The surface this binder covers is a patch of strands and loops, where exposed valine, leucine, proline and aromatic side chains lie alongside the positive charges of a lysine and an arginine. It belongs to a TonB C-terminal domain-containing protein from an unclassified Stenotrophomonas.

The target sequence, possibly one domain of that protein: MTSIGKWMLAGLIAGFSPVSMASTDLEAEYVAAIHSSVLANWIAPATLKPGSRCEVKVVQLPGGTIASATATADCEFDEAGKASIEAAVLRAQPLPYRGFESVFQRWMMLTFQVPSR

The starting design, a helical minibinder of 92 residues: NELVEALEKMLKKNLKIFKKFDPEVAGFFEKFMNKVLKEAKAGKISKKDLKAFEKIDEYFEEILENEDDEEKIEELFLKIDELMVAFMDAHA

Here is the predicted structure of the unmutated complex.
Amino acid sequence: MTSIGKWMLAGLIAGFSPVSMASTDLEAEYVAAIHSSVLANWIAPATLKPGSRCEVKVVQLPGGTIASATATADCEFDEAGKASIEAAVLRAQPLPYRGFESVFQRWMMLTFQVPSR
Amino acid sequence: NELVEALEKMLKKNLKIFKKFDPEVAGFFEKFMNKVLKEAKAGKISKKDLKAFEKIDEYFEEILENEDDEEKIEELFLKIDELMVAFMDAHA
């Protein structure tokens, strides 16, 4: 019949619906690549409590240059910890971009956690 | 210089719009504006550069025409950002 049902958004998600247009493997790879790049540049201070978490708002330009990196109000790190993860974002620039142009996010929230013991 | 004055007027107008809608990136636009004016004073602005500046100004006008459409404004700023970065890279 017609291809009008190509969105398959109604009730057909049960295992045979296409993955939502907002959720792609490339998007997941992109966010993971950025997260890994920041971690590779993070010099975590010894004062951080095991298991603590920090969310950082990252604003960037095409090409991966950082416009701002700010620990959010939900960040559990002390001031040294906040400064360290914000600096790690800045050191990681340019963030991964080539091959990710179609899924580029100007704004993103990244969560970092100190390992539990 | 007539070119420098024209660019400065246009870019300062654009900076006001940038600060209103996207203050976190406006600092980069200030850096871009300062570089454009420096290069213009040095006679280093190409025809390709001028076309990019005209497109940027057109995108800002479109932002003003679509103030209530957040998705459209975000799309237009991404296009502006791309042109800024391309200029900064070419004039590094």
């Amino acid at each position: 019949m017609t291809s009008i049902g190509k969105w398959m958004l109604a009730g057909l998600i049960a295992g045979f619906s296409p993955v939502s247009m907002a959720s792609t493997d490339l998007e997941a790879e992109y966010v993971a690549a950025i997260h890994s790049s920041v971690l590779a540049n993070w010099i975590a201070p010894a004062t951080l409590k095991p298991g603590s978490r920090c969310e950082v708002k990252v604003v960037q330009l095409p090409g991966g240059t950082i416009a701002s990196a700010t620990a959010t109000a939900d960040c559990e790190f002390d001031e040294a910890g906040k400064a360290s993860i914000e600096a790690a974002v800045l050191r990681a620039q340019p963030l991964p971009y080539r091959g990710f142009e179609s899924v580029f996010q100007r704004w993103m929230m990244l969560t970092f956690q100190v390992p539990s013991r | 210089n007539e070119l420098v004055e024209a660019l400065e007027k246009m870019l300062k107008k654009n900076l006001k719009i940038f600060k209103k809608f996207d203050p976190e990136v406006a600092g980069f636009f200030e850096k871009f504006m300062n570089k454009v004016l420096k290069e213009a004073k040095a006679g280093k602005i190409s025809k390709k550069d001028l076309k990019a500046f005209e497109k940027i100004d057109e995108y800002f006008e479109e932002i003003l025409e679509n103030e209530d459409d957040e998705e459209k404004i975000e799309e237009l700023f991404l296009k502006i950002d791309e042109l800024m970065v391309a200029f900064m890279d070419a004039h590094a």

All structures and outcomes here are computed, so statements about binding describe predicted interface quality, untested by experiment.

At the start, the binder's Asp22, in a loop, and Asp81, on helix 4, form salt bridges with target Arg106. On helix 2, Glu24 pairs with target Lys57 and rests against target Trp107, while Val25 meets target Arg106 and Phe28 meets target Leu61. Along helix 4, Leu78, Asp81 and Glu82 gather around target Pro62, with Leu78 also reaching target Phe104 and Asp81 target Leu61. Every change is made to the binder, and each trial is compared with the best design so far, called the reference.

Trial 1, Glu24Ala/Glu82Leu, is predicted to be harmless but no improvement, so the reference stays. Ala24 gives up target Lys57 and Trp107 and touches target Val59 instead. Leu82 keeps the contact with target Pro62, and binder Phe77 settles against target Arg106. New nonpolar contact may offset the lost salt bridge.

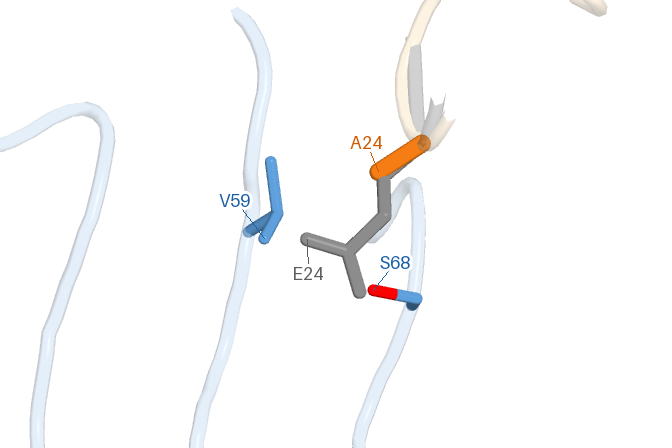
Glu24Ala beside target Val59 and Ser68, the old binder laid onto the new pose, with the old side chain gray, the new one orange and target residues blue. The close-ups each come from a single predicted structure, whose polar contacts are dashed; a bond that most other predictions lack is treated as absent in the text.

Trial 2, Leu64Glu/Phe77Leu, is computed to be unfavorable. On helix 4, Leu77 lies against target Arg106, which the phenylalanine only grazes. Position 64, on helix 3, has no lasting target contact in either form, so the contacts do not explain the loss. A charge replacing leucine there may unsettle the binder's own fold.

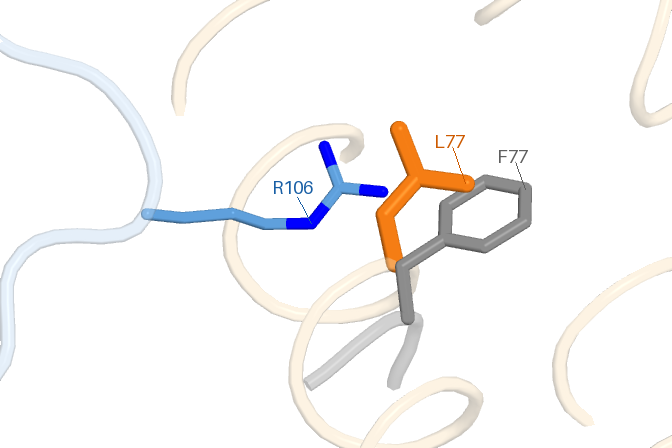
Phe77Leu beside target Arg106.

With Leu78Met/Asp81Pro, trial 3 is far less likely to bind, by the model. The variant has no reliable placement on the target. Proline removes the carboxylate that pairs with target Arg106 and tends to break helices, a plausible cause, though the replacement of Leu78 against target Pro62 and Phe104 may also count.

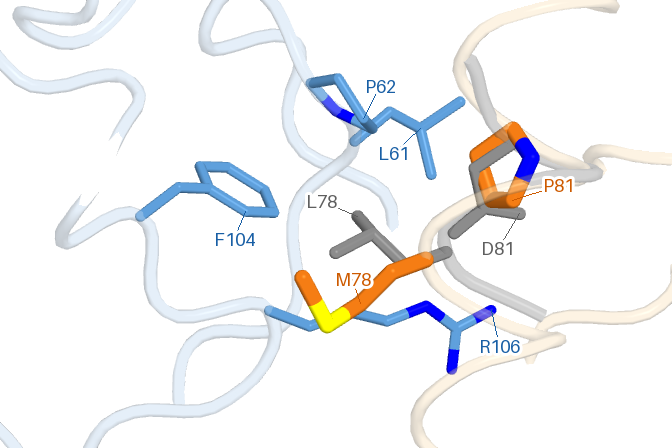
Leu78Met/Asp81Pro laid onto the earlier pose, with target Leu61, Pro62, Phe104 and Arg106.

In trial 4, Phe18Asp/Glu24Leu is predicted to be harmful. Leu24 cannot form a salt bridge with target Lys57, and the binder's position becomes uncertain. Phe18, on helix 1, only brushes target Arg106, but exchanging its ring for a small charged group could cost packing within the binder.

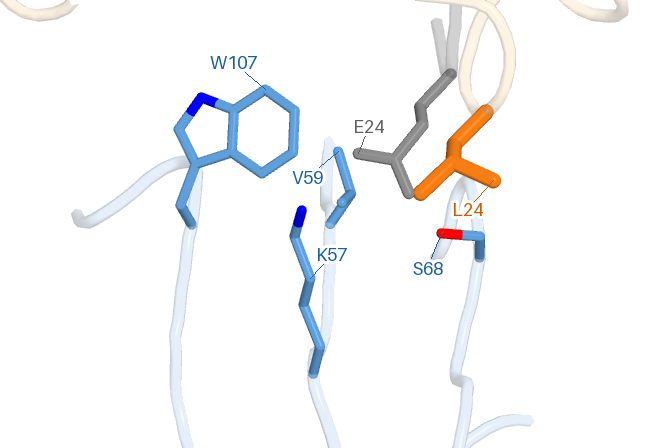
Glu24Leu among target Lys57, Val59, Ser68 and Trp107.

Trial 5 combines Asp22Glu/Val25Thr/Asp81Ala and is computed to be strongly unfavorable. All three positions contact target Arg106 in the reference: one acid now grows longer, the other disappears, and a nonpolar neighbor gains a hydroxyl. No dependable complex emerges, perhaps because the arginine's surroundings are so widely altered.

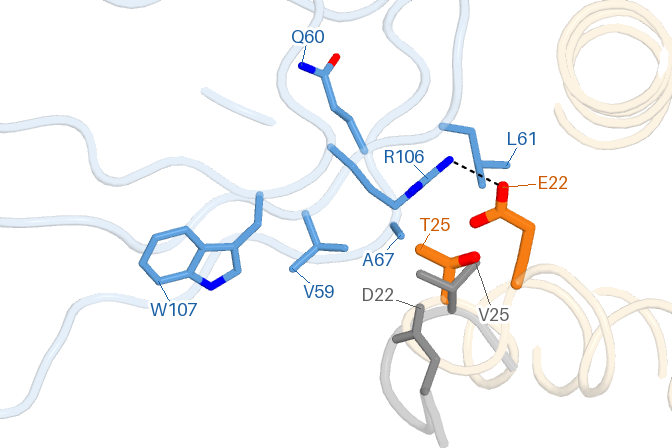
Asp22Glu/Val25Thr with target Val59, Gln60, Leu61, Ala67, Arg106 and Trp107.

Trial 6, Phe32Met/Ile73Val, is computed to be neutral and is not carried forward. These positions, on helices 2 and 4, make no persistent contact with the target before or after. Both stay hydrophobic, which may be why the pair is tolerated.

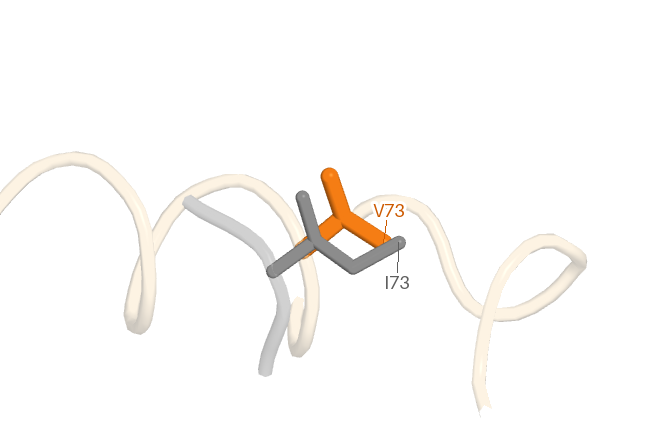
Ile73Val, with no target residue near enough to draw.

Asp22Trp/Val25Gln, in trial 7, is predicted to be very harmful. A bulky indole replaces an acid paired with target Arg106, and a longer, polar side chain replaces the valine against that same arginine. Lost charge pairing and crowding could each explain why the binder finds no clear seat.

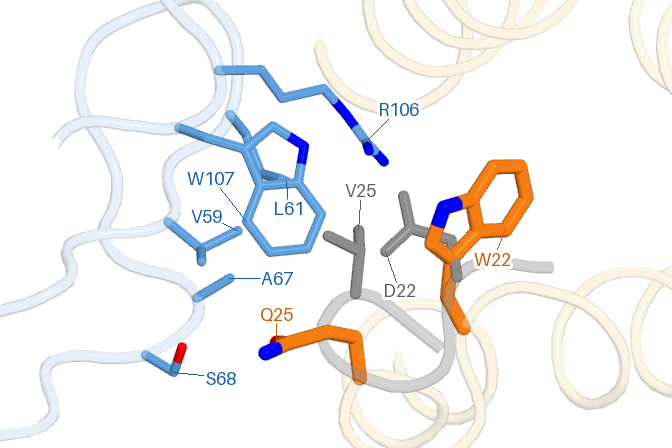
Asp22Trp/Val25Gln laid onto the earlier pose, with target Val59, Leu61, Ala67, Ser68, Arg106 and Trp107.

Trial 8 introduces Asp22Ser/Asp81Arg/Glu82Pro and, by the model, is much less likely to bind. Both acids that hold target Arg106 are gone, and one becomes a positive charge that would be expected to repel it. Proline may also distort helix 4 where it meets target Pro62. The docking is left unresolved.

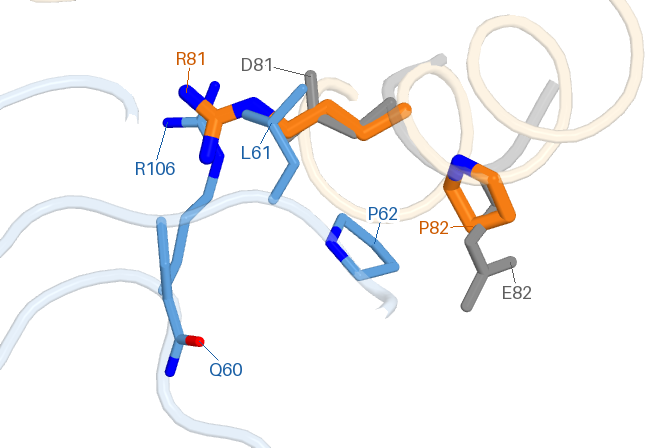
Asp81Arg/Glu82Pro laid onto the earlier pose, with target Gln60, Leu61, Pro62 and Arg106.

In trial 9, Val25Ile/Glu74Leu/Asp81Asn is computed to be highly unfavorable. Asparagine has nearly the shape of aspartate without its charge, so the lack of a trustworthy pose may reflect the lost salt bridge to target Arg106. However, Ile25 also adds bulk beside that arginine, and Leu74 removes an acid that skims target Trp107.

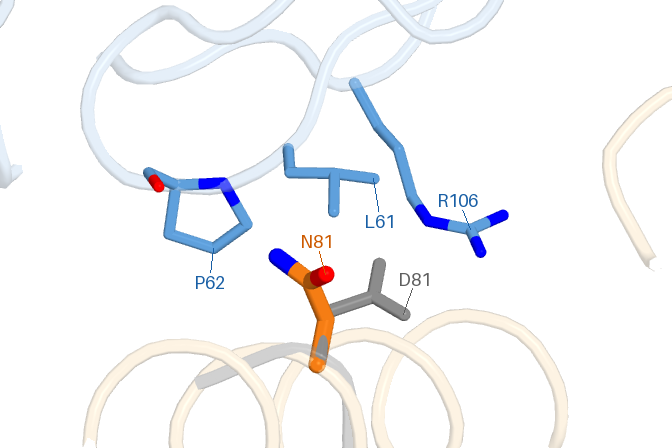
Asp81Asn laid onto the earlier pose, with target Leu61, Pro62 and Arg106.

Trial 10, Glu24Tyr/Phe28Tyr, is predicted to be severely harmful. Helix 2 loses its charge partner for target Lys57, and the ring lying on target Leu61 acquires a hydroxyl, which can be costly to bury against nonpolar atoms. With no credible arrangement to inspect, either explanation remains possible.

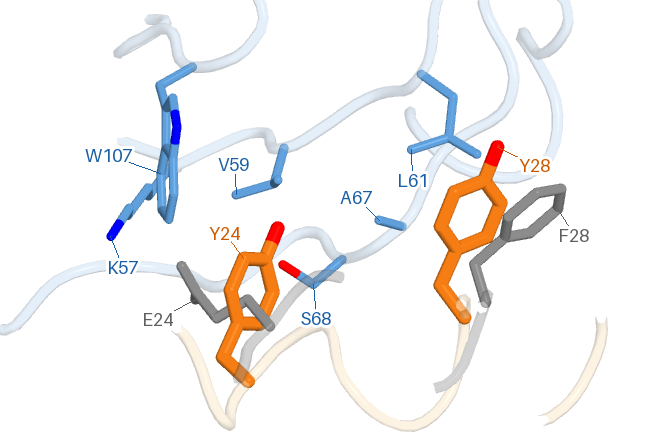
Glu24Tyr/Phe28Tyr laid onto the earlier pose, with target Lys57, Val59, Leu61, Ala67, Ser68 and Trp107.

Glu24Asp/Glu82Arg/Val85Ala makes trial 11 far less likely to bind, by the model, and leaves its placement in doubt. The shorter Asp24 may not reach target Lys57. On helix 4, Arg82 reverses a charge beside target Pro62, and Ala85 trims a side chain that lightly touches target Leu61 and Pro62.

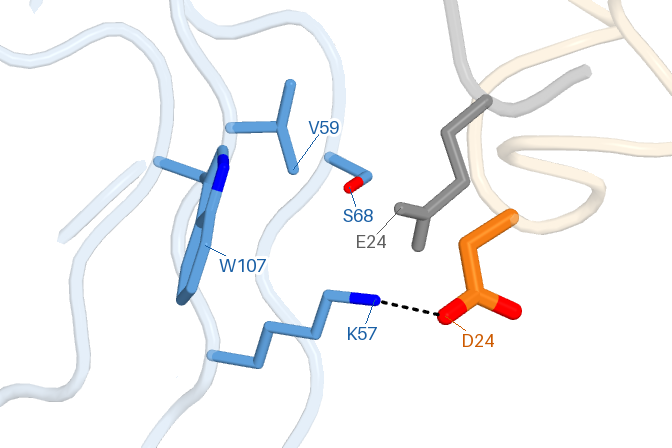
Glu24Asp among target Lys57, Val59, Ser68 and Trp107.

Trial 12, Glu24Leu/Asp81Ile, is computed to be very unfavorable. Salt bridges to target Lys57 and Arg106 are removed together, and no convincing complex forms. Although both positions lie near nonpolar target residues, hydrophobic side chains apparently cannot stand in for this pair of acids.

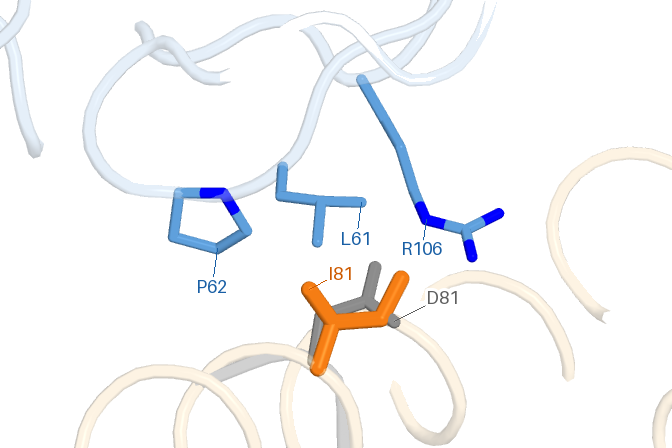
Asp81Ile laid onto the earlier pose, with target Leu61, Pro62 and Arg106.

In trial 13, Glu24Ala/Asn34Ser/Phe77Leu is predicted to be harmful, and the pose is uncertain. Ala24 again forfeits the bridge to target Lys57, Leu77 alters a marginal contact with target Arg106, and Ser34 replaces a helix 2 residue with no regular target contact. Since Ala24 is tolerated in trial 1, the accompanying changes probably matter.

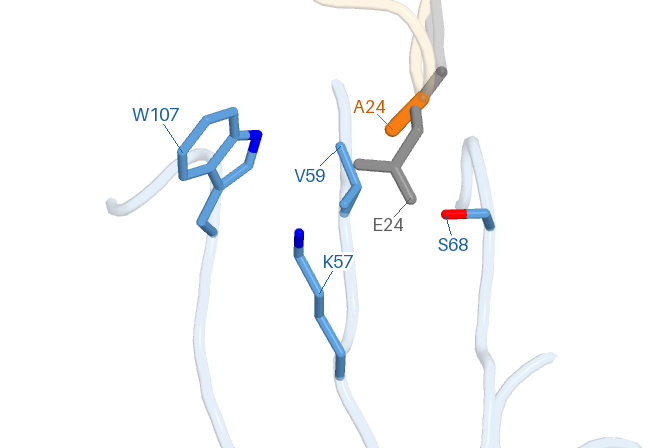
Glu24Ala among target Lys57, Val59, Ser68 and Trp107.

Trial 14, Phe32Met/Phe77Leu, is computed to be favorable and becomes the reference. Leu77 rests against target Arg106, and binder Glu74 gains a salt bridge to the same arginine, while Met32 makes no lasting target contact. The smaller leucine may let helix 4 fit more closely around the arginine. Yet both changes have appeared with other partners without benefit, so neither earns the credit alone.

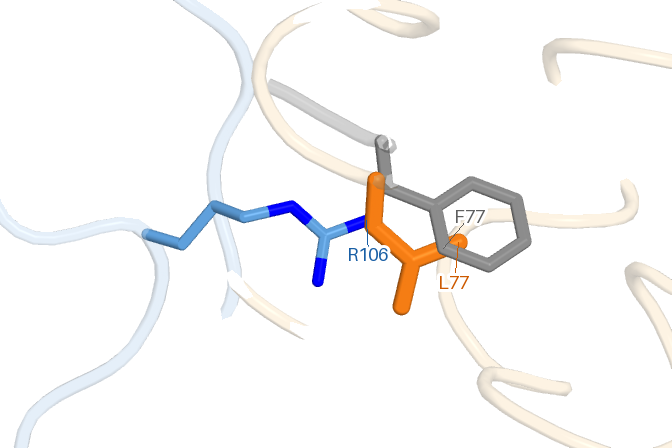
Phe77Leu next to target Arg106.

Trial 15 applies Phe18Trp/Leu77Glu/Leu78Trp to this new reference and is predicted to be very harmful. Both leucines lie against target Arg106, with Leu78 also on target Phe104. Glu77 could in principle pair with the arginine, but the binder has no well-defined position. Lost nonpolar packing or crowding by the tryptophans may be responsible.

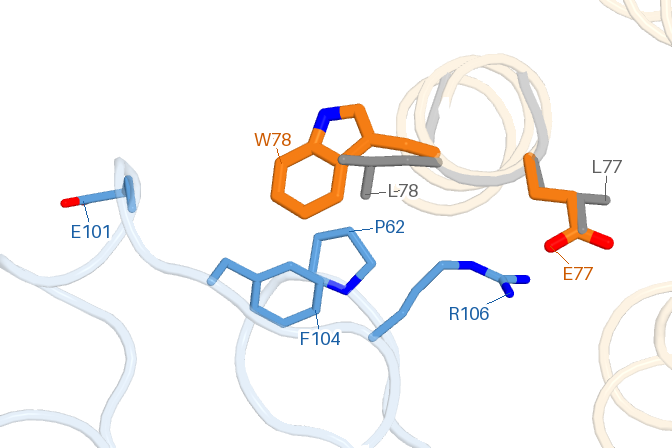
Leu77Glu/Leu78Trp laid onto the earlier pose, with target Pro62, Glu101, Phe104 and Arg106.

With Val25Ala/Leu78Glu, trial 16 is much less likely to bind, by the model. Ala25 shortens a side chain in light contact with target Val59, Leu61, Ala67 and Arg106. Glu78 puts a charge where leucine meets the ring of target Phe104. No secure docking results, which suggests that an extra acid near the arginine cannot replace this packing.

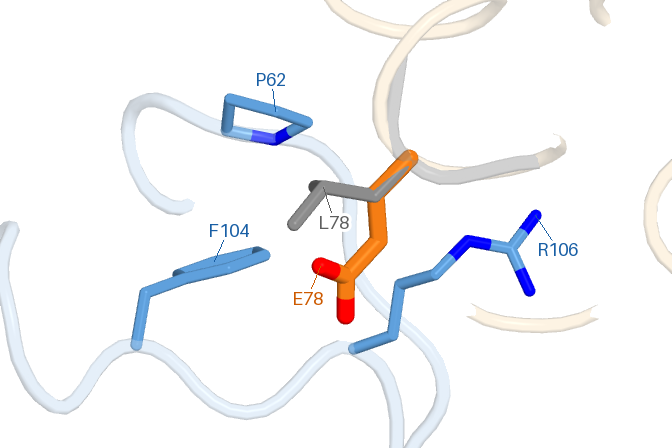
Leu78Glu laid onto the earlier pose, with target Pro62, Phe104 and Arg106.

In trial 17, Glu8Ala/Phe18Lys/Lys19Arg is predicted to be very helpful, and all three helix 1 changes pass into the reference. Positions 8 and 19 have no persistent target contact before or after, and Lys18 sits near target Arg106, where like charges should repel. These contacts do not explain the gain. Elsewhere, binder Met84 and Val85 now lie on target Leu61 while binder Asp81 leaves it, so a shift that improves hydrophobic packing may contribute.

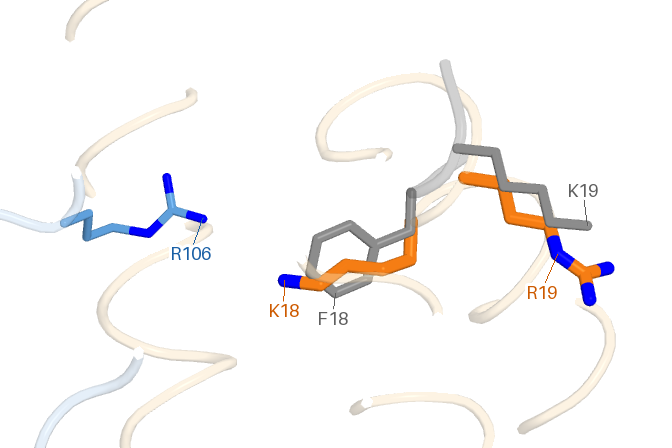
Phe18Lys/Lys19Arg with target Arg106.

Trial 18, Asp22Phe/Glu82Asp/Val85Thr, is computed to be strongly unfavorable against that reference. Phe22 removes a salt bridge to target Arg106, Asp82 shortens the side chain on target Pro62, and Thr85 brings a hydroxyl to the contact with target Leu61. Any of these could contribute to the absence of a reliable pose.

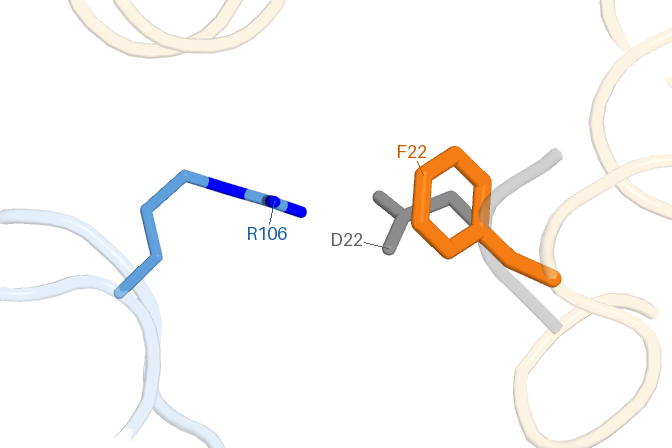
Asp22Phe laid onto the earlier pose, with target Arg106.

The best design overall comes from trial 17 and carries Glu8Ala/Phe18Lys/Lys19Arg/Phe32Met/Phe77Leu. By the model, it is far more likely to bind than the starting design, and its interface is predicted with confidence.

Its sequence: NELVEALAKMLKKNLKIKRKFDPEVAGFFEKMMNKVLKEAKAGKISKKDLKAFEKIDEYFEEILENEDDEEKIEELLLKIDELMVAFMDAHA

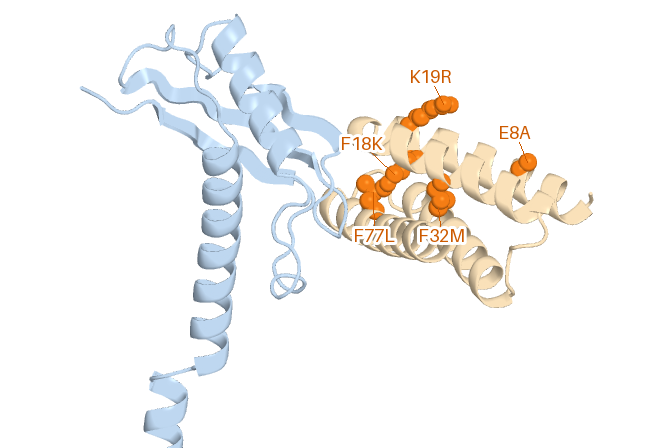
The whole final complex, with the target pale blue, the binder pale orange and side chains that differ from the start as orange spheres.

The predictions favor a binder that surrounds target Arg106 with both charge and nonpolar packing: acids at positions 22, 74 and 81, and leucines at 77 and 78, the latter also covering target Phe104. Beside this cluster, they favor hydrophobic cover for target Leu61, supplied by binder Phe28, Met84 and Val85, while binder Asp81 and Glu82 lie against target Pro62. Binder Glu24 pairs with target Lys57, although alanine is tolerated there together with leucine at 82. Met32 and the helix 1 set of Ala8, Lys18 and Arg19 are favored in their combinations, with their individual roles unknown.

The predictions disfavor every variant that replaces Asp22 or Asp81, as well as those that put proline in helix 4, glutamate in place of Leu77 or Leu78, or polar groups at 25, 28 or 85. Each of these comes with other changes, so they are patterns to avoid rather than isolated causes.